Designing a minibinder against Csm2

The target is Csm2, a CRISPR system Cms protein from Bacillota, and the binder is a 65-residue minibinder. All structures and effects on binding described here come from computational prediction, not laboratory testing.

Target sequence: MVKLNELTYVTQAENVIKNLEKDRYGNIYLTTSKIRNLLGMISEIYNEAAHETGAELSIDLQSRIQYLKLRFVYEAGRKRAVKDFVEKAGILQYIDHIGKSRDGFLLFCKYMEALVAYHKYYGGRD

Starting binder: MWERIREENAFMAETPEEERLLDRAVAEVRRRVAASGRVYSEGQRLTFVFLRTFKLIAEYRRANQ

Folding the sequences together gives this model.
Amino acid sequence: MVKLNELTYVTQAENVIKNLEKDRYGNIYLTTSKIRNLLGMISEIYNEAAHETGAELSIDLQSRIQYLKLRFVYEAGRKRAVKDFVEKAGILQYIDHIGKSRDGFLLFCKYMEALVAYHKYYGGRD
Amino acid sequence: MWERIREENAFMAETPEEERLLDRAVAEVRRRVAASGRVYSEGQRLTFVFLRTFKLIAEYRRANQ
């Protein structure tokens, strides 16, 4: 799996969305409401990480990112479309690669926003 | 504080009975944290409640198939 990169993550996000599972009419199974819900899970952690300084995340933020991982696992276990998204986007692996890196987490958040943007661009519906 | 942790984990409970299981999970974790004498971060407490709630709800759903 390729690590997230400031220069390539946008193209990677596009490719993920273009390859999500679709119904027989070509509509992406993953709905707009579901992907927005997944993005919403990270917003509070993002706000706190953006307000911290330094290269390392606080222990509290690191533990909240682990909680975020559990929530992605839970949601993926409930809906096939979410599992497909989480696997193709590499969400769990990218979370693992963050470790304690503040910049790594912020880049992960940018990637998530790019995924949502391309989902909307390619006609994700609710 | 424990109210926020409860609310953050409420997405797992789909019925009133499951909401009671969530409340039970919160109470159990709160007691264990208090008994430990250790200070846990909000993220750690969120995780403890998540895991306990998930287990209680999973067991309940299996018992009701």

The binder rests its first and third helices on a helical face of the target. From helix 1, N9 hydrogen-bonds to target Y67, while F11 and M12 lean on target Y74. From helix 3, L46, T47, F50 and F54 cover target Y67, L70 and Y74. At the edges, binder E14 forms a salt bridge with target R78, and binder residues 41 to 43 gather around target D60.

Each candidate alters the working design, the best so far. Substitutions always refer to the binder.

1. Do L46→V and R61→Q, both in helix 3, make the binder–target association less stable? Result: yes, predicted stability falls. Valine still reaches target Y67, and glutamine removes a positive charge near target R78, which should help. However, binder S41 loses target D60 and S63, and binder T47 loses target L70. These losses may outweigh new polar contacts made by binder M12 and E14.

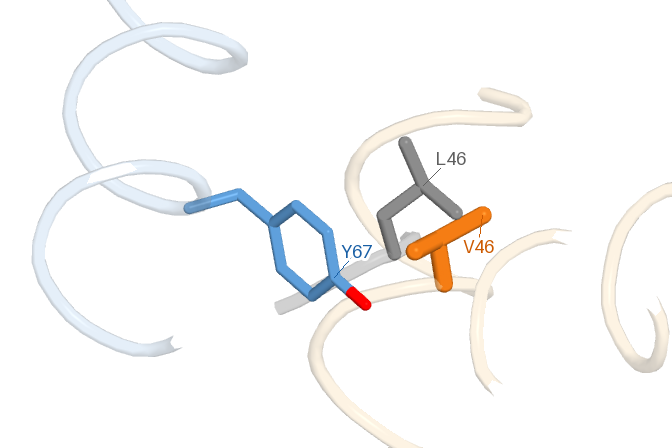
L46→V beside target Y67, with the old side chain gray, the new one orange and target residues blue. Here and below, any dashes link polar atoms that lie close in one sampled model; the description keeps to bonds found in a majority of the models.

2. What would you expect from F11→Q, G43→A and F54→M? Result: expect much weaker binding. The model cannot place this candidate reliably. Two rings that lay against target Y74 are gone, and a methyl group appears where glycine made a backbone hydrogen bond to target D60. Crowding there is plausible, but the three effects cannot be separated.

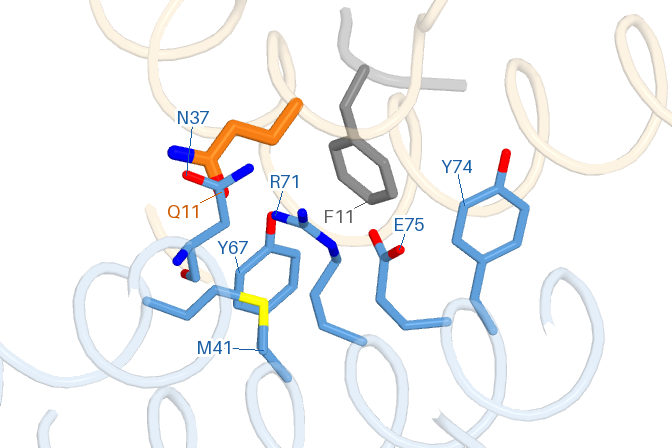
F11→Q with target Y67, R71, Y74 and E75.

3. How does the variant with L51→V and F54→Q stack up against the working design? Result: behind it in predicted binding. Glutamine still touches target Y74, but valine gives up leucine's faint contact with target L70. Binder T47 also loses that leucine, so poorer hydrophobic cover may be the cost, despite a new salt bridge from binder R4 to target E44.

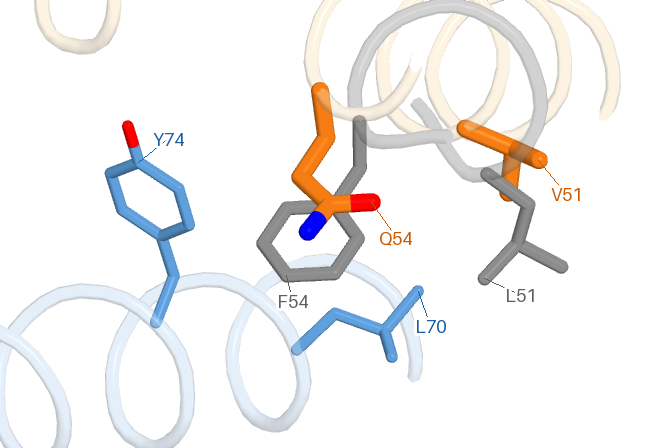
F54→Q and L51→V with target L70 and Y74.

4. Is binding lost with N9→T, F11→M and S41→V? Result: yes, predicted binding declines sharply, and no dependable arrangement emerges. Threonine may be too short to reproduce asparagine's hydrogen bond to target Y67. Valine lacks the hydroxyl that serine offers target S63, and methionine replaces a ring lying against target R71 and Y74.

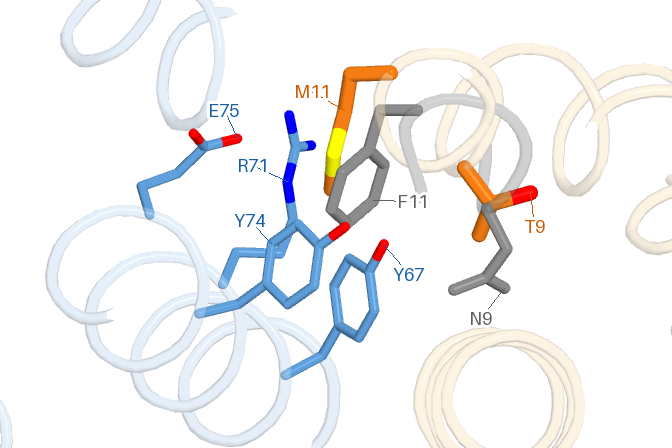
F11→M and N9→T with target Y67, R71, Y74 and E75.

5. Do L46→M, F50→V and R61→D destabilize the association? Result: yes, it is predicted to be far less stable, and its geometry is uncertain. Aspartate should suit nearby target R78, and methionine keeps position 46 hydrophobic. The likelier culprit is valine, too small to span target Y67, L70 and Y74 as phenylalanine does.

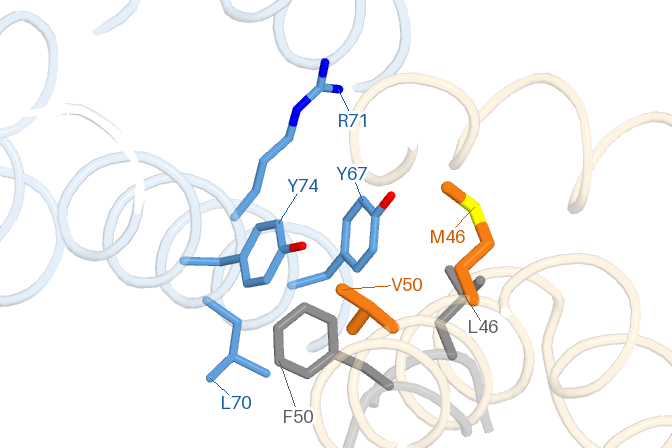
F50→V and L46→M with target Y67, L70, R71 and Y74.

6. What would you expect if R45→L, F48→Y and F54→K were applied to helix 3? Result: weaker binding is likely, with the binder's placement unresolved. Neither R45 nor F48 had a lasting target contact, so any effect there is probably indirect. Lysine brings positive charge to a position beside target Y74, on an arginine-rich face that may repel it.

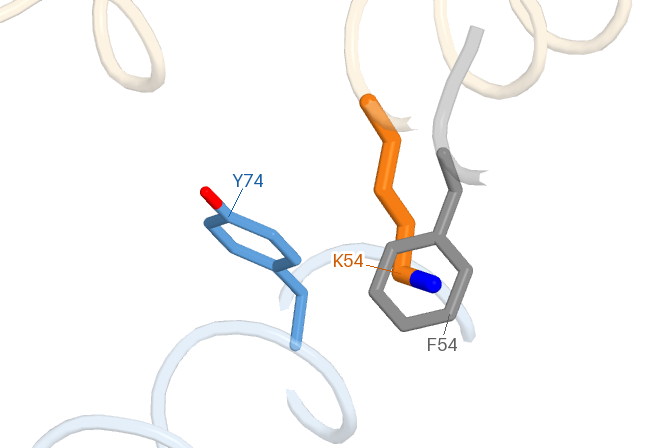
F54→K beside target Y74.

7. How does the candidate carrying F11→D and G43→W compare with the working design? Result: far behind it in predicted binding. The model settles on no clear complex. Aspartate puts a charge where a ring met target R71 and Y74, while tryptophan adds great bulk where the binder approaches target D60. Either could be disruptive.

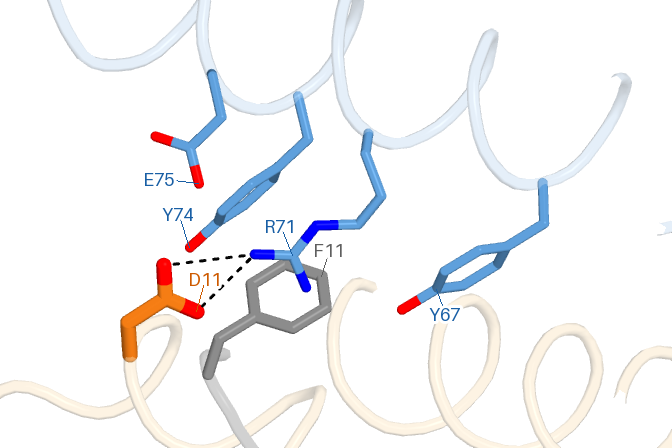
F11→D with target Y67, R71, Y74 and E75.

8. Is binding lost with Q44→I and T47→R? Result: yes, modelled binding declines, and the docking becomes unreliable. Q44 only grazed target S63, whereas T47 sat against target L70. A long, charged arginine seems a poor match for that hydrophobic spot.

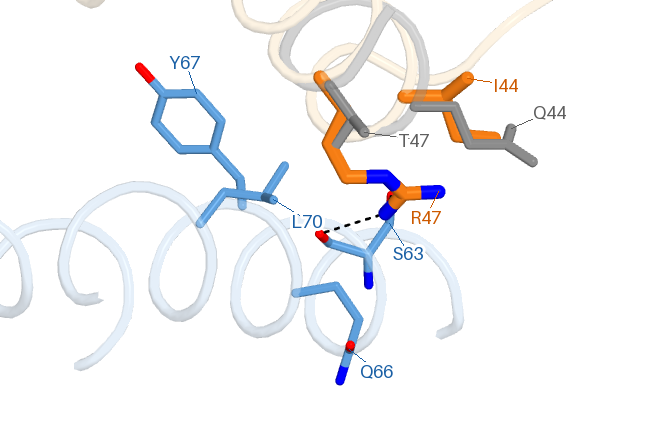
T47→R and Q44→I with target S63, Q66, Y67 and L70.

9. Do N9→L and F11→G make the association less stable? Result: yes, much less stable by prediction, with no trustworthy structure for the complex. Leucine resembles asparagine in size, but its side chain cannot hydrogen-bond to target Y67. Glycine removes the side chain facing target R71 and Y74 and may loosen helix 1.

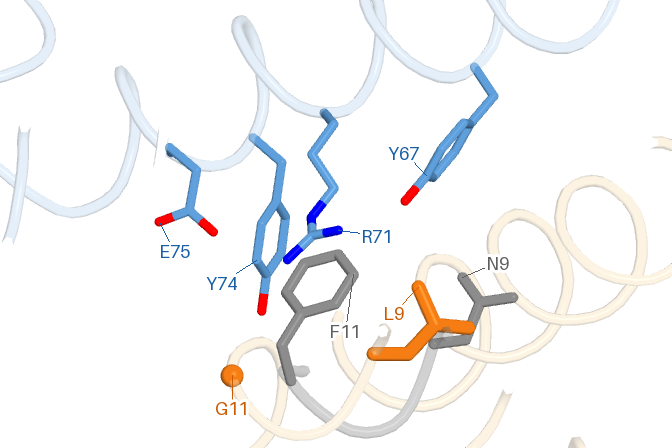
F11→G and N9→L with target Y67, R71, Y74 and E75.

10. What would you expect from pairing F11→H with F50→N? Result: expect far weaker binding. Where the binder would sit is unclear. Histidine retains a ring, though a more polar one, beside target Y74. Asparagine puts a small polar group amid target Y67, L70 and Y74, probably sacrificing hydrophobic contact at the center of the interface.

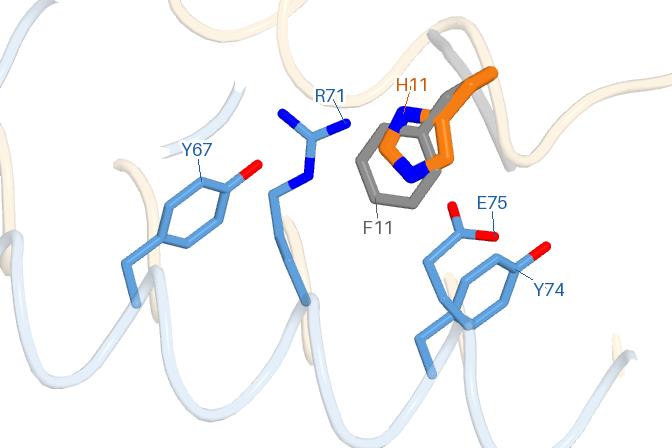
F11→H, with the variant laid onto the earlier design's pose, near target Y67, R71, Y74 and E75.

11. How does the variant with E14→M and F54→W stack up? Result: its predicted binding trails the working design by a wide margin, and the model finds no convincing fit. Methionine cannot keep the loop's salt bridge to target R78, and tryptophan may be too large for the space beside target Y74.

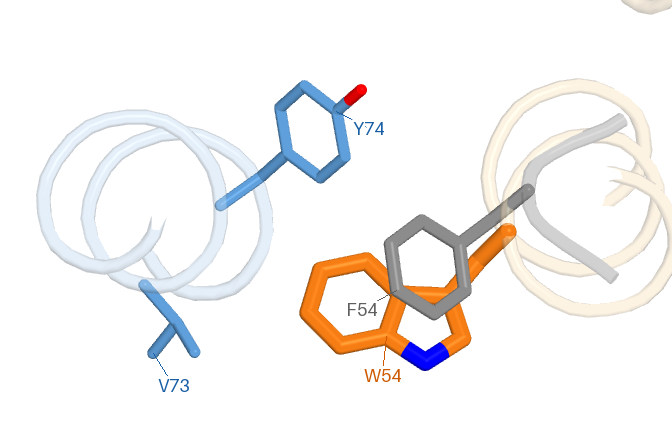
F54→W with target V73 and Y74.

12. Is binding lost with N9→T and E42→I? Result: yes, computed binding drops steeply, leaving the orientation in doubt. Isoleucine removes a negative charge near target D60, but puts a greasy side chain at a polar edge where glutamate made a backbone hydrogen bond. As in candidate 4, threonine may miss the hydrogen bond to target Y67.

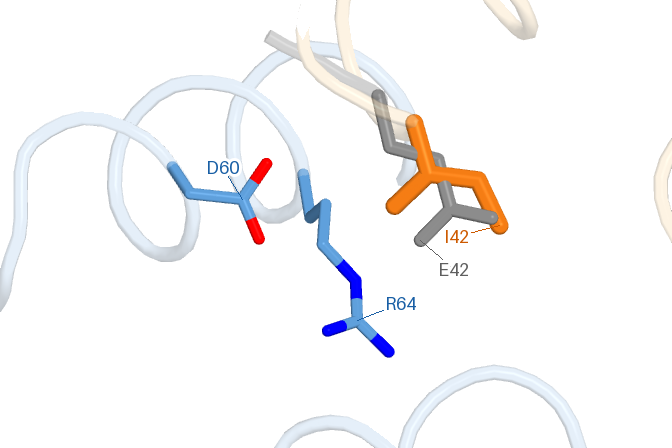
E42→I with target D60 and R64.

13. Do E8→V, F11→P and T47→V make the association less stable? Result: no, it is predicted to become more stable, and this becomes the working design. V8 lies against target Y67 and makes a backbone hydrogen bond to target R71. P11 gives up the ring's contacts but touches target N37 and makes a backbone hydrogen bond to target R78. V47 swaps a hydroxyl for a methyl and meets both target Y67 and L70. Binder R4 also pairs with target E44. Better hydrophobic cover and a reseated helix 1 may share the credit.

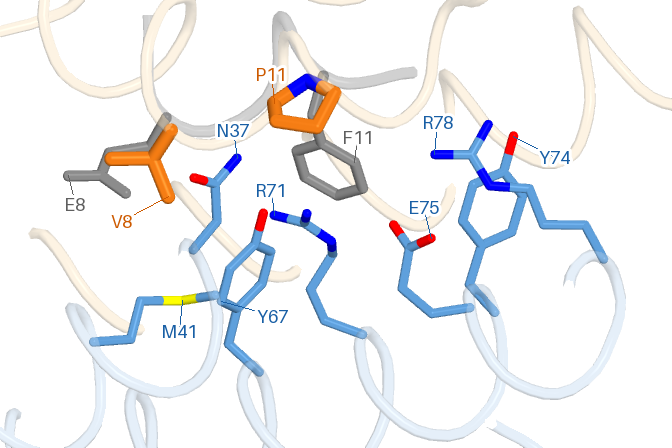
F11→P and E8→V with target N37, M41, Y67, R71, Y74, E75 and R78.

14. What would you expect from V8→E, P11→F and Q44→I? Result: weaker binding, probably. Phenylalanine regains target R71 and Y74, and I44 makes a backbone hydrogen bond to target S63. But the restored glutamate sits near the like charge of target E44, whose salt bridge with binder R4 disappears. Since V47 remains, this suggests that the helix 1 substitutions matter, although I44 clouds the comparison.

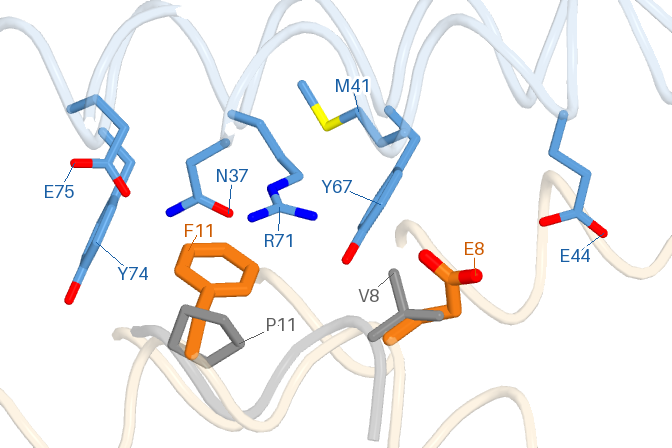
P11→F and V8→E with target N37, M41, E44, Y67, R71, Y74 and E75.

15. How does the candidate with M12→G, F50→E and R61→K compare with the working design? Result: far behind in predicted binding, and the model cannot dock it with any certainty. Lysine preserves the charge near target R78, but glycine removes a side chain resting on target Y74. Glutamate replaces the ring spanning target Y67, L70, R71 and Y74, and burying a charge there is probably costly.

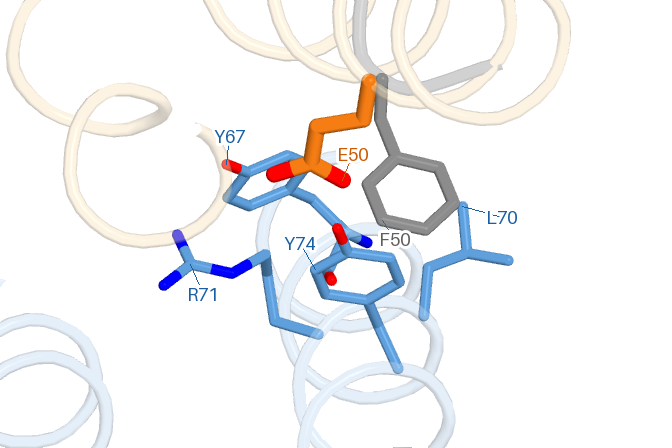
F50→E, with the variant laid onto the earlier design's pose, near target Y67, L70, R71 and Y74.

16. Is binding lost with M12→L and F54→A? Result: no, the prediction is a gain, and both substitutions are kept. Leucine rests against target R71 as well as Y74, keeping the backbone hydrogen bond to Y74 while losing the one to R78. Alanine only brushes target Y74, so a large side chain at 54 appears dispensable here. Leucine's fit may explain the gain, but neither substitution is tried alone.

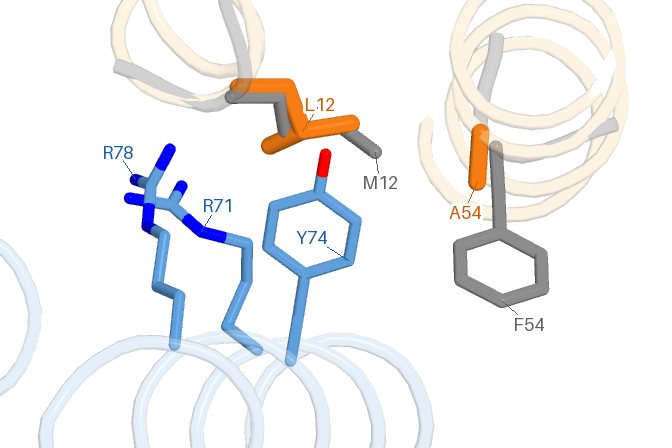
M12→L and F54→A with target R71, Y74 and R78.

Candidate 16 is the best design overall, carrying E8→V, F11→P, M12→L, T47→V and F54→A. Its predicted binding is far better than that of the start, and the model is confident of its interface.

Final binder: MWERIREVNAPLAETPEEERLLDRAVAEVRRRVAASGRVYSEGQRLVFVFLRTAKLIAEYRRANQ

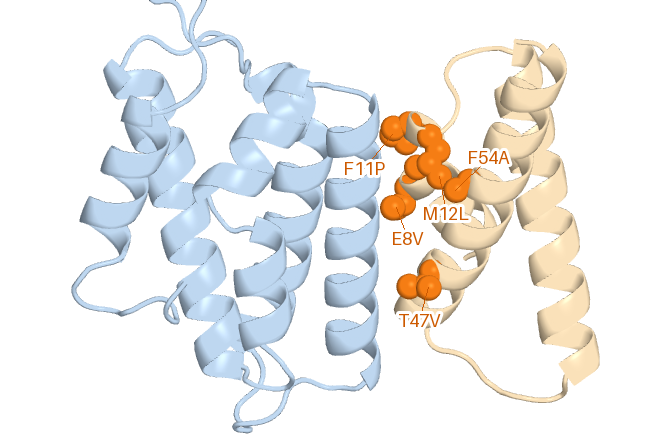
The whole final complex, with the target pale blue, the binder pale orange and side chains that differ from the start as orange spheres.

What does this target want from a binder? The predictions favor hydrophobic cover over target Y67, L70, R71 and Y74. Binder F50 spans all four, surrounded by the aliphatic V8, P11, L12, L46, V47 and L51, while alanine suffices at 54. They also favor polar anchors: binder N9 bonding to target Y67, salt bridges from binder R4, E14 and E42 to target E44, R78 and R64 respectively, and the small S41 and G43 beside target D60.

The predictions argue against small or polar side chains at binder position 50, replacing N9, bulk at 43, and charge at 8 or 47. Because every candidate combines substitutions, these preferences are inferences from recurring patterns and contacts.